The starting design is an antibody Fv that sits with both chains against a TonB C-terminal domain-containing protein from Gammaproteobacteria. The structures and binding effects described here come from a structure prediction model, so they are presumably sensible estimates, but none has been measured.

Target sequence: MDNYLSRLHRHLSEHFKYPRRAKRRNIEGTPVVEFELDRNGKLISSNLSGSSDERLLDEAALAFIKESEPMPPVPDSMKGDRFSYTIPIRYELK

Starting design: VH: EVQLVESGGGLVKPGGSLKLSCAASGFTIKKFRISWVRQSPEKRLEWVATIRRTGDKSYYPDSVKGRFTISRDNAKNTLYLQMSSLRSDDTAIYYCTRDEKGANGFLYWGQGTILTVSS VL: DIVVTQSPKFMSTSAGDRVSITCKARQDLFGFSNWYQQKPGQSPKLLIYRATSRATGVPDRFTGSGSGTDFTLTISSVQSEDVADYFCQQGLVNRATFGAGTKLELK

This is the structural model for those sequences.
């Protein structure tokens, strides 16, 4: 039984882009973003809750969350008006 | 060969101030994220400060925010923790630690310096 | 803050026994769970990082496992030098938090 979090992760993975400057310089890291959504998937707020110690990646992660808007709508089965998530954004080169 | 040596602990009355030092050797502090972690007499561990590798941001829990300031002196390869408005529940062993990128944990620890806040 | 709850608080065991210590978080840590050992009179020492990886020099009898919100440190055959306090720590966010600790003693 898949849940909203799975749909949210799939949505985010479809929008994910590695910043060209970071990729060129082989910069890796995992900034962590905390954000809130309304029931329609609209972004209420976001902030960097975990720094990668790479300003380029930290800024990219915040922009990525904002640019992924709108998120999938929150299903009626989930109660409330505000939905908070904390998600690591992995910038890893293969 | 990586070493962190804390100093500057002591006995302070409530409301007082004290500055701790952490002398680093075997690495250059400006290349790493460095933290202070304290341990209460009941052995509870609490993170209390982090300075980012770039030195442009510092982070604190609500328990010490506004009262503690982490800083560094790259020329002396030394970190500091300035503490003010001290309370009895700040009594602890204070450890200087080096965060490890990728682990988000505390790999290198000093031996600690003791702060006692008492009337 | 991300609360992590550690159990048990105290464990008395015999040499050679297999023991496990658990750490539960209120939210998914995405594998950012670390374990520390603190022997009497010493500073904490990192044992396990990112849930399963042993730090350099840590004996094979120490194993980390788990995912999501539930993490476990297992000692497969307790030795006398393993008498210590053990702490879990979440490293997902800048505001690191620790479990309350587990005291391991030998009978």

Numbering runs sequentially along each chain, with antibody residues marked heavy or light. The heavy chain presents positive charge to an acidic stretch: heavy R33 pairs with target D53, heavy R52 with target D58, and heavy R53 and K101 with target E54. Light F30 rests against target H9 and P88, light L92 against target V32 and P88, and light V93 and N94 lie along target S49 to S51.

The first mutant, light F30->I, is a far poorer predicted binder. Phenylalanine lies against target H9 and P88 while its backbone hydrogen-bonds to target R90; with isoleucine, the antibody cannot be placed reliably. A flat aromatic ring probably fits histidine and proline better than a branched chain does.

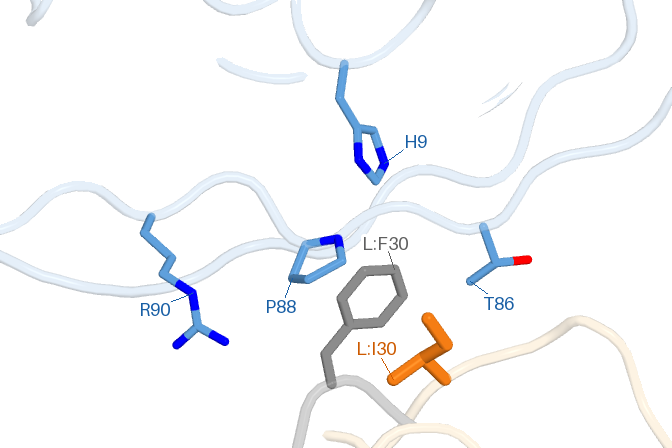
Light F30->I is overlaid on the earlier pose, with the old side chain gray, the new one orange, and target H9, T86, P88 and R90 blue. The close-ups each come from a single predicted structure, whose polar contacts are dashed; the text counts only contacts that most of the models share.

With light N94->Q, predicted binding is essentially unchanged. Glutamine keeps the backbone-to-backbone hydrogen bond with target S49 but loses asparagine's other bonds to the S49 and S51 backbone and its contact with G50. Elsewhere, light F32 gains contact with target P88, while heavy R33 loses its packing against target D53 and heavy K101 its salt bridge. These shifts may offset one another, and the starting design is retained.

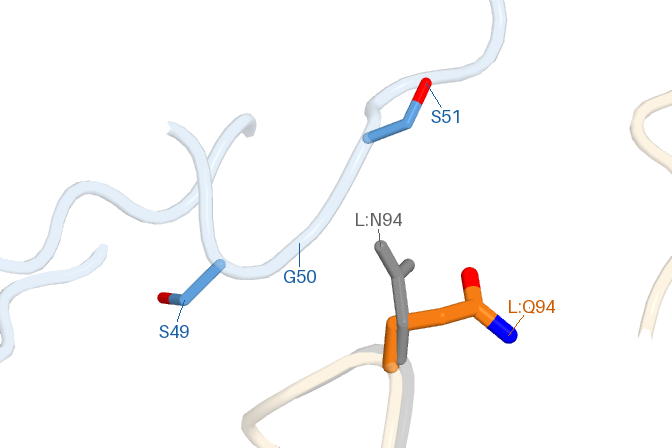
Light N94->Q is shown beside target S49, G50 and S51.

The substitution light G31->E is computed to be favorable. Glycine has no lasting contact, whereas glutamate forms a salt bridge with target R90, the likely source of the gain. Light F30 loses its backbone bond to that arginine, and light F32 settles against target P88. This mutant becomes the working design, the basis for further substitutions and comparisons.

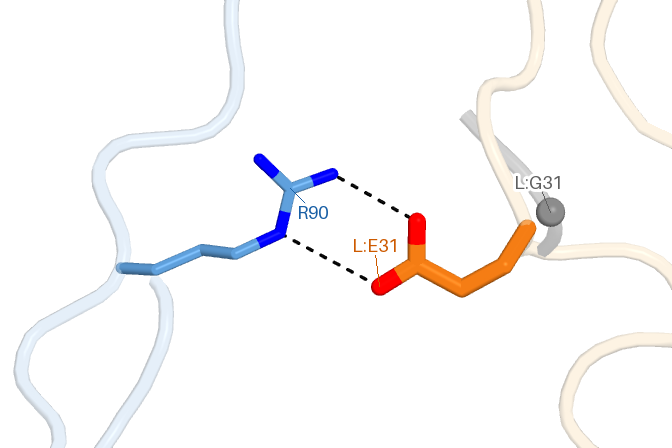
Light G31->E is shown with target R90.

Combining heavy R33->F and R52->S greatly reduces predicted binding. Both arginines hydrogen-bond to target S51, and they pair with target D53 and D58 respectively. The mutant has no dependable binding arrangement, plausibly because neither replacement complements those acids, though the two effects cannot be separated.

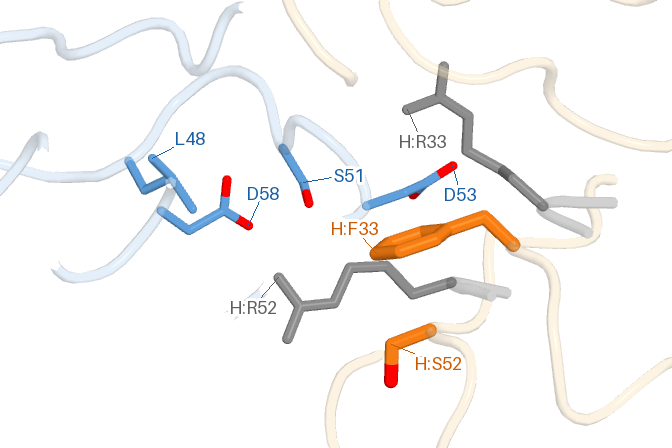
Heavy R33->F and R52->S are shown near target S51, D53 and D58.

A mutant carrying heavy R33->A, R52->K and N104->S with light L92->G is far inferior by the score. Its placement is uncertain. Lysine preserves a charge, but alanine cannot pair with target D53, and glycine removes the leucine that covers target V32, T86 and P88. Heavy N104 has no regular contact to lose.

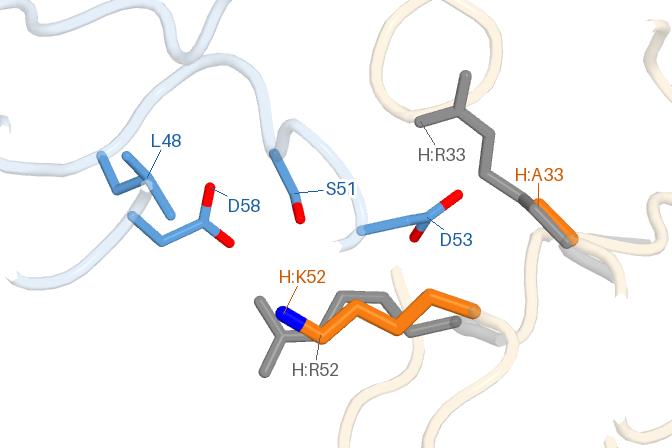
Heavy R52->K and R33->A are overlaid on the earlier pose near target S51, D53 and D58.

Light E31->Q is computed to be strongly unfavorable. Glutamine is similar in size but cannot form the salt bridge with target R90, and no convincing complex emerges. This suggests that charge matters here, although it is an incomplete explanation, since the starting design docks with an uncharged glycine.

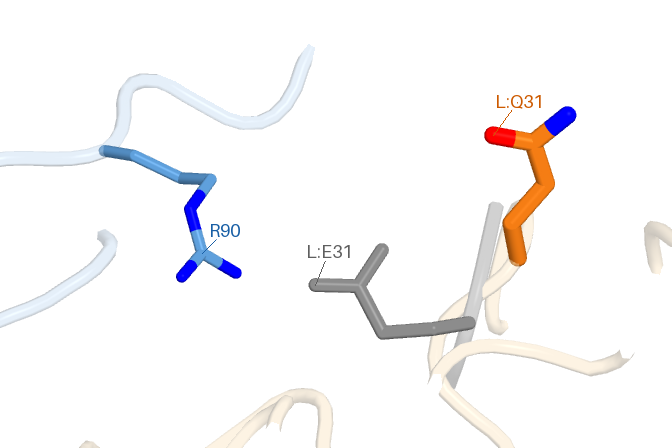
Light E31->Q is drawn beside target R90.

Together, light E31->A, F32->V, L92->K and N94->F give a much poorer predicted binder. The original residues engage target R90, the patch around P88, and S49 to S51, while the mutant finds no clear position. Losing the salt bridge and putting a charge on a largely nonpolar patch could both contribute.

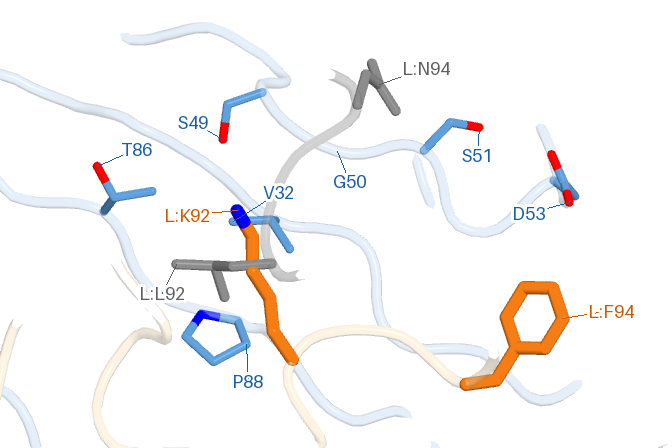
Light L92->K and N94->F are shown with target V32, S49 to S51, T86 and P88.

Heavy R53->K leaves predicted binding about the same. Lysine still lies against target D53 and pairs with target E54, although the hydrogen bond to the D53 backbone disappears, as does that between heavy R52 and target S51. Either basic residue seems adequate, and the working design keeps arginine.

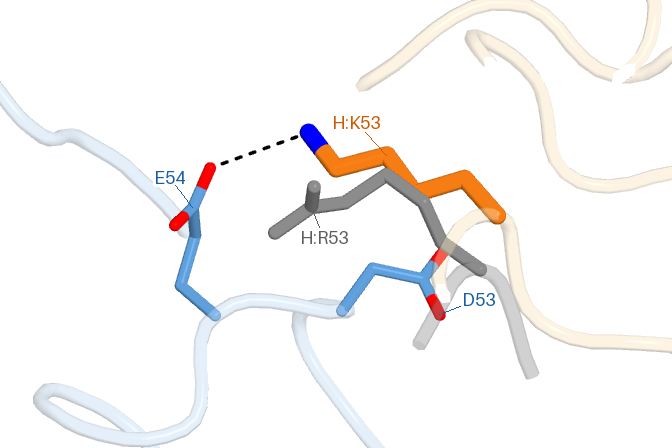
Heavy R53->K appears with target D53 and E54.

After light N94->L, predicted binding is sharply reduced. Asparagine hydrogen-bonds to the backbone of target S49 and S51, whereas the leucine mutant cannot be positioned with confidence. Since glutamine is tolerated, the likely problem is a nonpolar side chain facing exposed polar backbone groups.

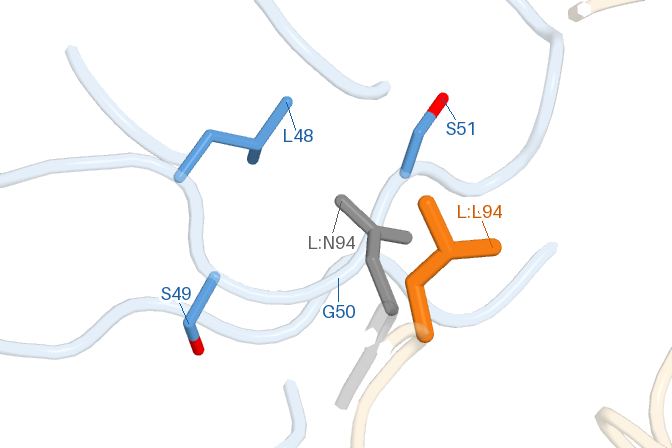
Light N94->L is shown along target L48 to S51.

The pair light N94->D and A96->L is superior by the score. Aspartate keeps the backbone-to-backbone bond with target S49, the contact with G50 and the bond to the S51 backbone, losing only the additional bond to S49. Light position 96 makes no consistent contact before or after, and heavy R33 loses its packing against target D53. These contacts do not explain the gain. Both substitutions enter the working design.

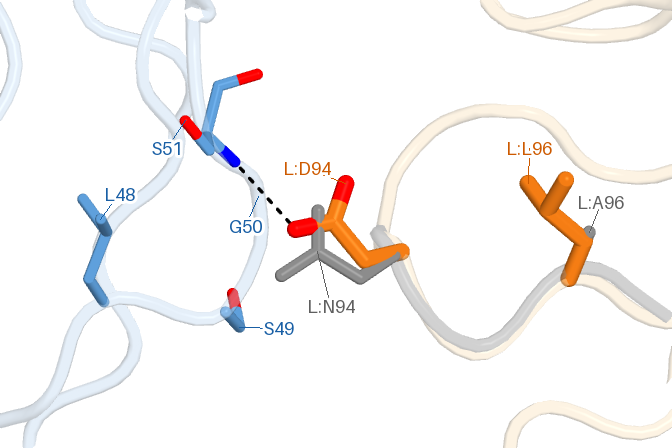
Light N94->D and A96->L are shown with target L48 to S51.

Introducing light D28->S, F32->L, L92->F and D94->E is computed to be highly unfavorable. Light D28 only grazes target L5, but the other residues cover the target's P88 patch and S49 to S51. The mutant has no reliable placement, perhaps because several close-fitting side chains change shape at once.

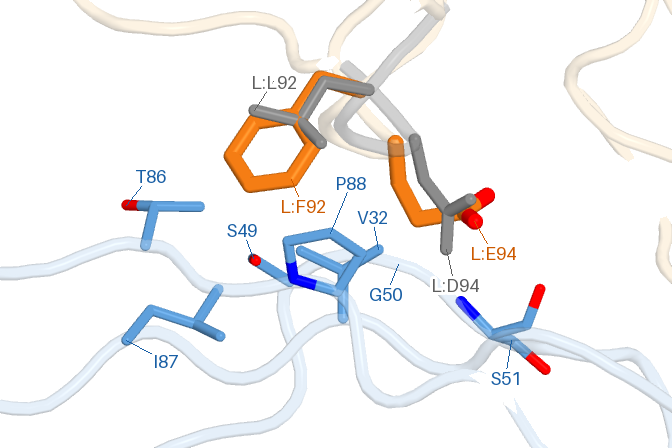
Light L92->F and D94->E are overlaid on the earlier pose near target V32, S49 to S51 and T86 to P88.

With heavy R53->K, S58->T, D99->T and G102->K, predicted binding is improved. Arginine's hydrogen bond to target D53 and salt bridge to target E54 give way to glancing contact, and the other positions make no lasting contact in either form. The cause is therefore unclear, although the added net positive charge may suit the target's acidic loop. All four substitutions are carried forward.

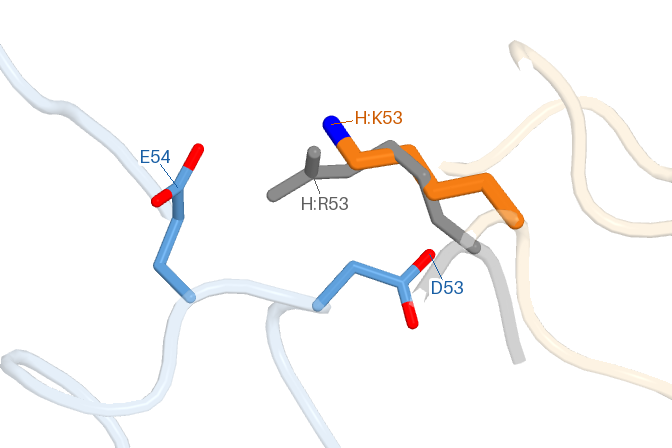
Heavy R53->K is drawn next to target D53 and E54.

The mutant with heavy R52->I and light F30->R, E31->I and F32->Y is far inferior by the score. Heavy I52 touches target D53 instead of bonding to S51. Light R30 keeps target P88 but loses H9, light I31 forfeits the salt bridge, and light Y32 leaves target P88 and merely brushes T30. Light L92 also loses target V32, so the damage appears widely shared.

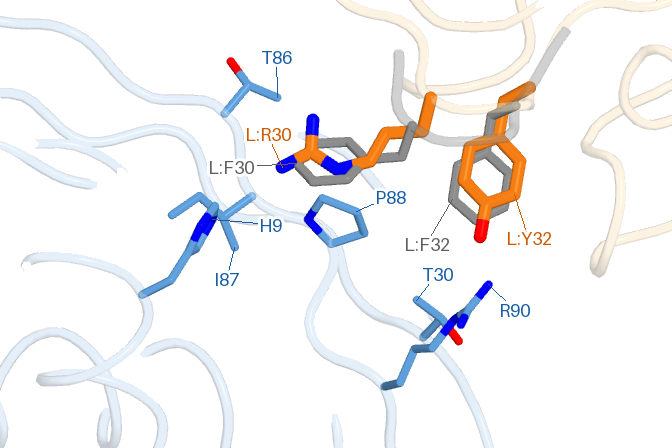
Light F30->R and F32->Y are shown with target H9, T30, P88 and R90.

Heavy K101->N with light L92->Y, V93->S and D94->S makes a much poorer predicted binder. Heavy K101 only skims target S52 to E54, whereas the light residues cover the target's V32 patch and S49 to S51. No trustworthy complex results, possibly because this light loop loses nonpolar character and fit.

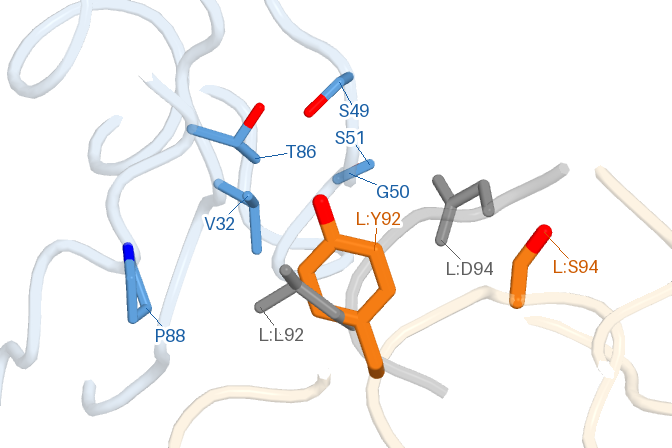
Light L92->Y and D94->S appear with target V32, S49 to S51, T86 and P88.

For heavy R52->G and K53->P with light L92->F and V93->A, predicted binding is greatly reduced. Heavy G52 loses target S51, light A93 scarcely reaches target S49, and light F30 loses target H9. Light F92 keeps leucine's partners and heavy P53 rests against target D53, but these contacts apparently do not compensate.

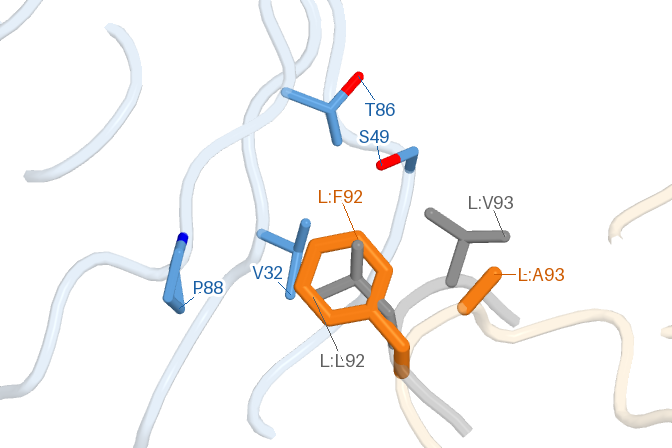
Light L92->F and V93->A are shown with target V32, S49, T86 and P88.

Heavy K30->I is computed to be roughly neutral. Neither side chain consistently reaches the target, which probably explains the tolerance. The substitution is not kept.

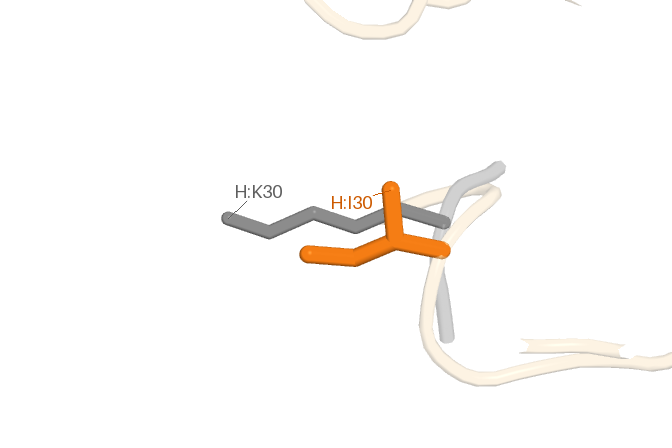
Heavy K30->I is shown, with no target residue close enough to draw.

With heavy I34->M, predicted binding is practically unchanged. Both hydrophobic residues lack sustained target contact, and the working design stays as it is.

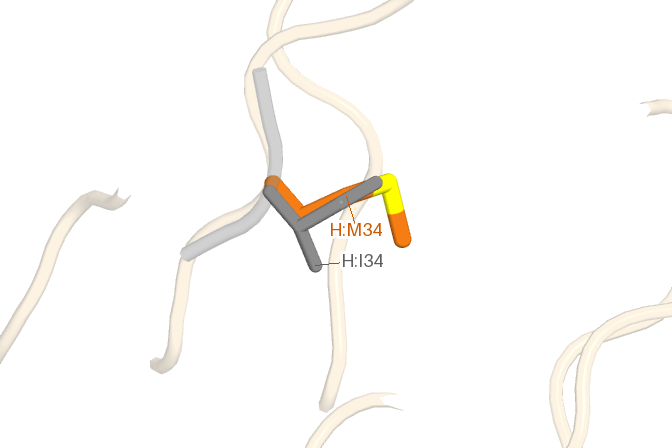
Heavy I34->M is shown without any target residue in range.

Light E31->D together with D94->F is far inferior by the score. Light D31 still pairs with target R90, and light F94 keeps the backbone bond to target S49 while lying along L48 to S51. Heavy K53 gains a bond to the target D53 backbone, and light F32 reaches target T30. However, heavy R33 loses its bond to target S51, and light R50 comes close to target R90. Charge repulsion and lost hydrogen bonds to S51 may outweigh the extra packing.

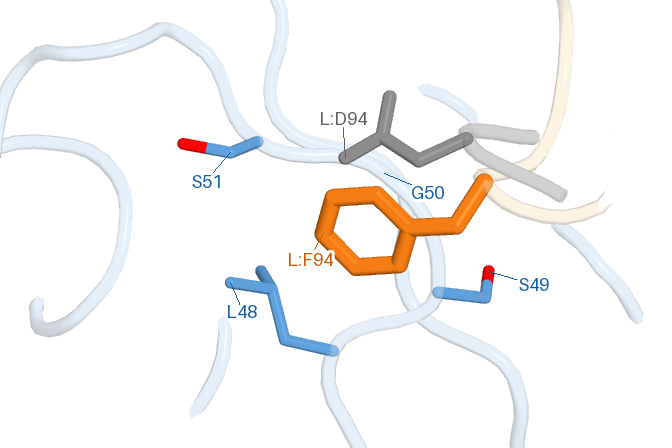
Light D94->F is drawn along target L48 to S51.

The best design overall carries light G31->E, N94->D and A96->L with heavy R53->K, S58->T, D99->T and G102->K. It is a far better predicted binder than the starting design, and its interface is modelled with confidence.

Final design: VH: EVQLVESGGGLVKPGGSLKLSCAASGFTIKKFRISWVRQSPEKRLEWVATIRKTGDKTYYPDSVKGRFTISRDNAKNTLYLQMSSLRSDDTAIYYCTRTEKKANGFLYWGQGTILTVSS VL: DIVVTQSPKFMSTSAGDRVSITCKARQDLFEFSNWYQQKPGQSPKLLIYRATSRATGVPDRFTGSGSGTDFTLTISSVQSEDVADYFCQQGLVDRLTFGAGTKLELK

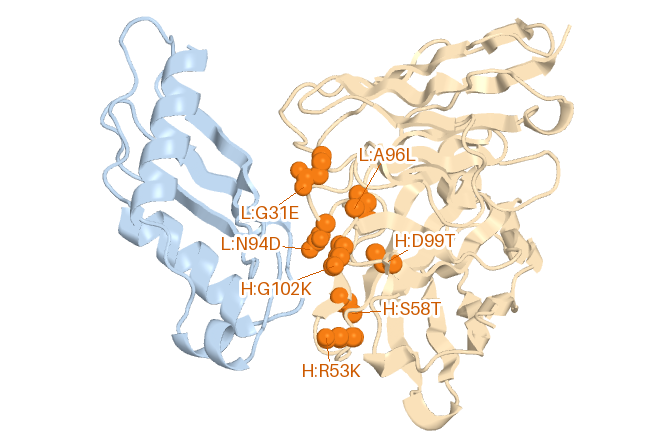
The final complex shows the target in pale blue and the antibody in pale orange, with side chains that differ from the start as orange spheres.

Against this target, the predictions favor nonpolar cover around target P88: aromatic rings at light 30 and 32, and leucine at light 92, which also reaches target V32 and T86. They favor glutamate at light 31 opposite target R90, valine at light 93, and a polar residue such as aspartate or asparagine at light 94 along the backbone of target S49 to S51. Arginines at heavy 33 and 52 hold target S51, with the former also pairing with target D53. The evidence is most direct for light 30, 31 and 94, since the other positions change only in combinations.

Heavy 30 and 34 tolerate the substitutions tried, and heavy 53 accepts either basic residue. The predictions argue against removing the ring at light 30, neutralizing light 31, placing a hydrophobic side chain at light 94, or stripping the arginines from heavy 33 and 52.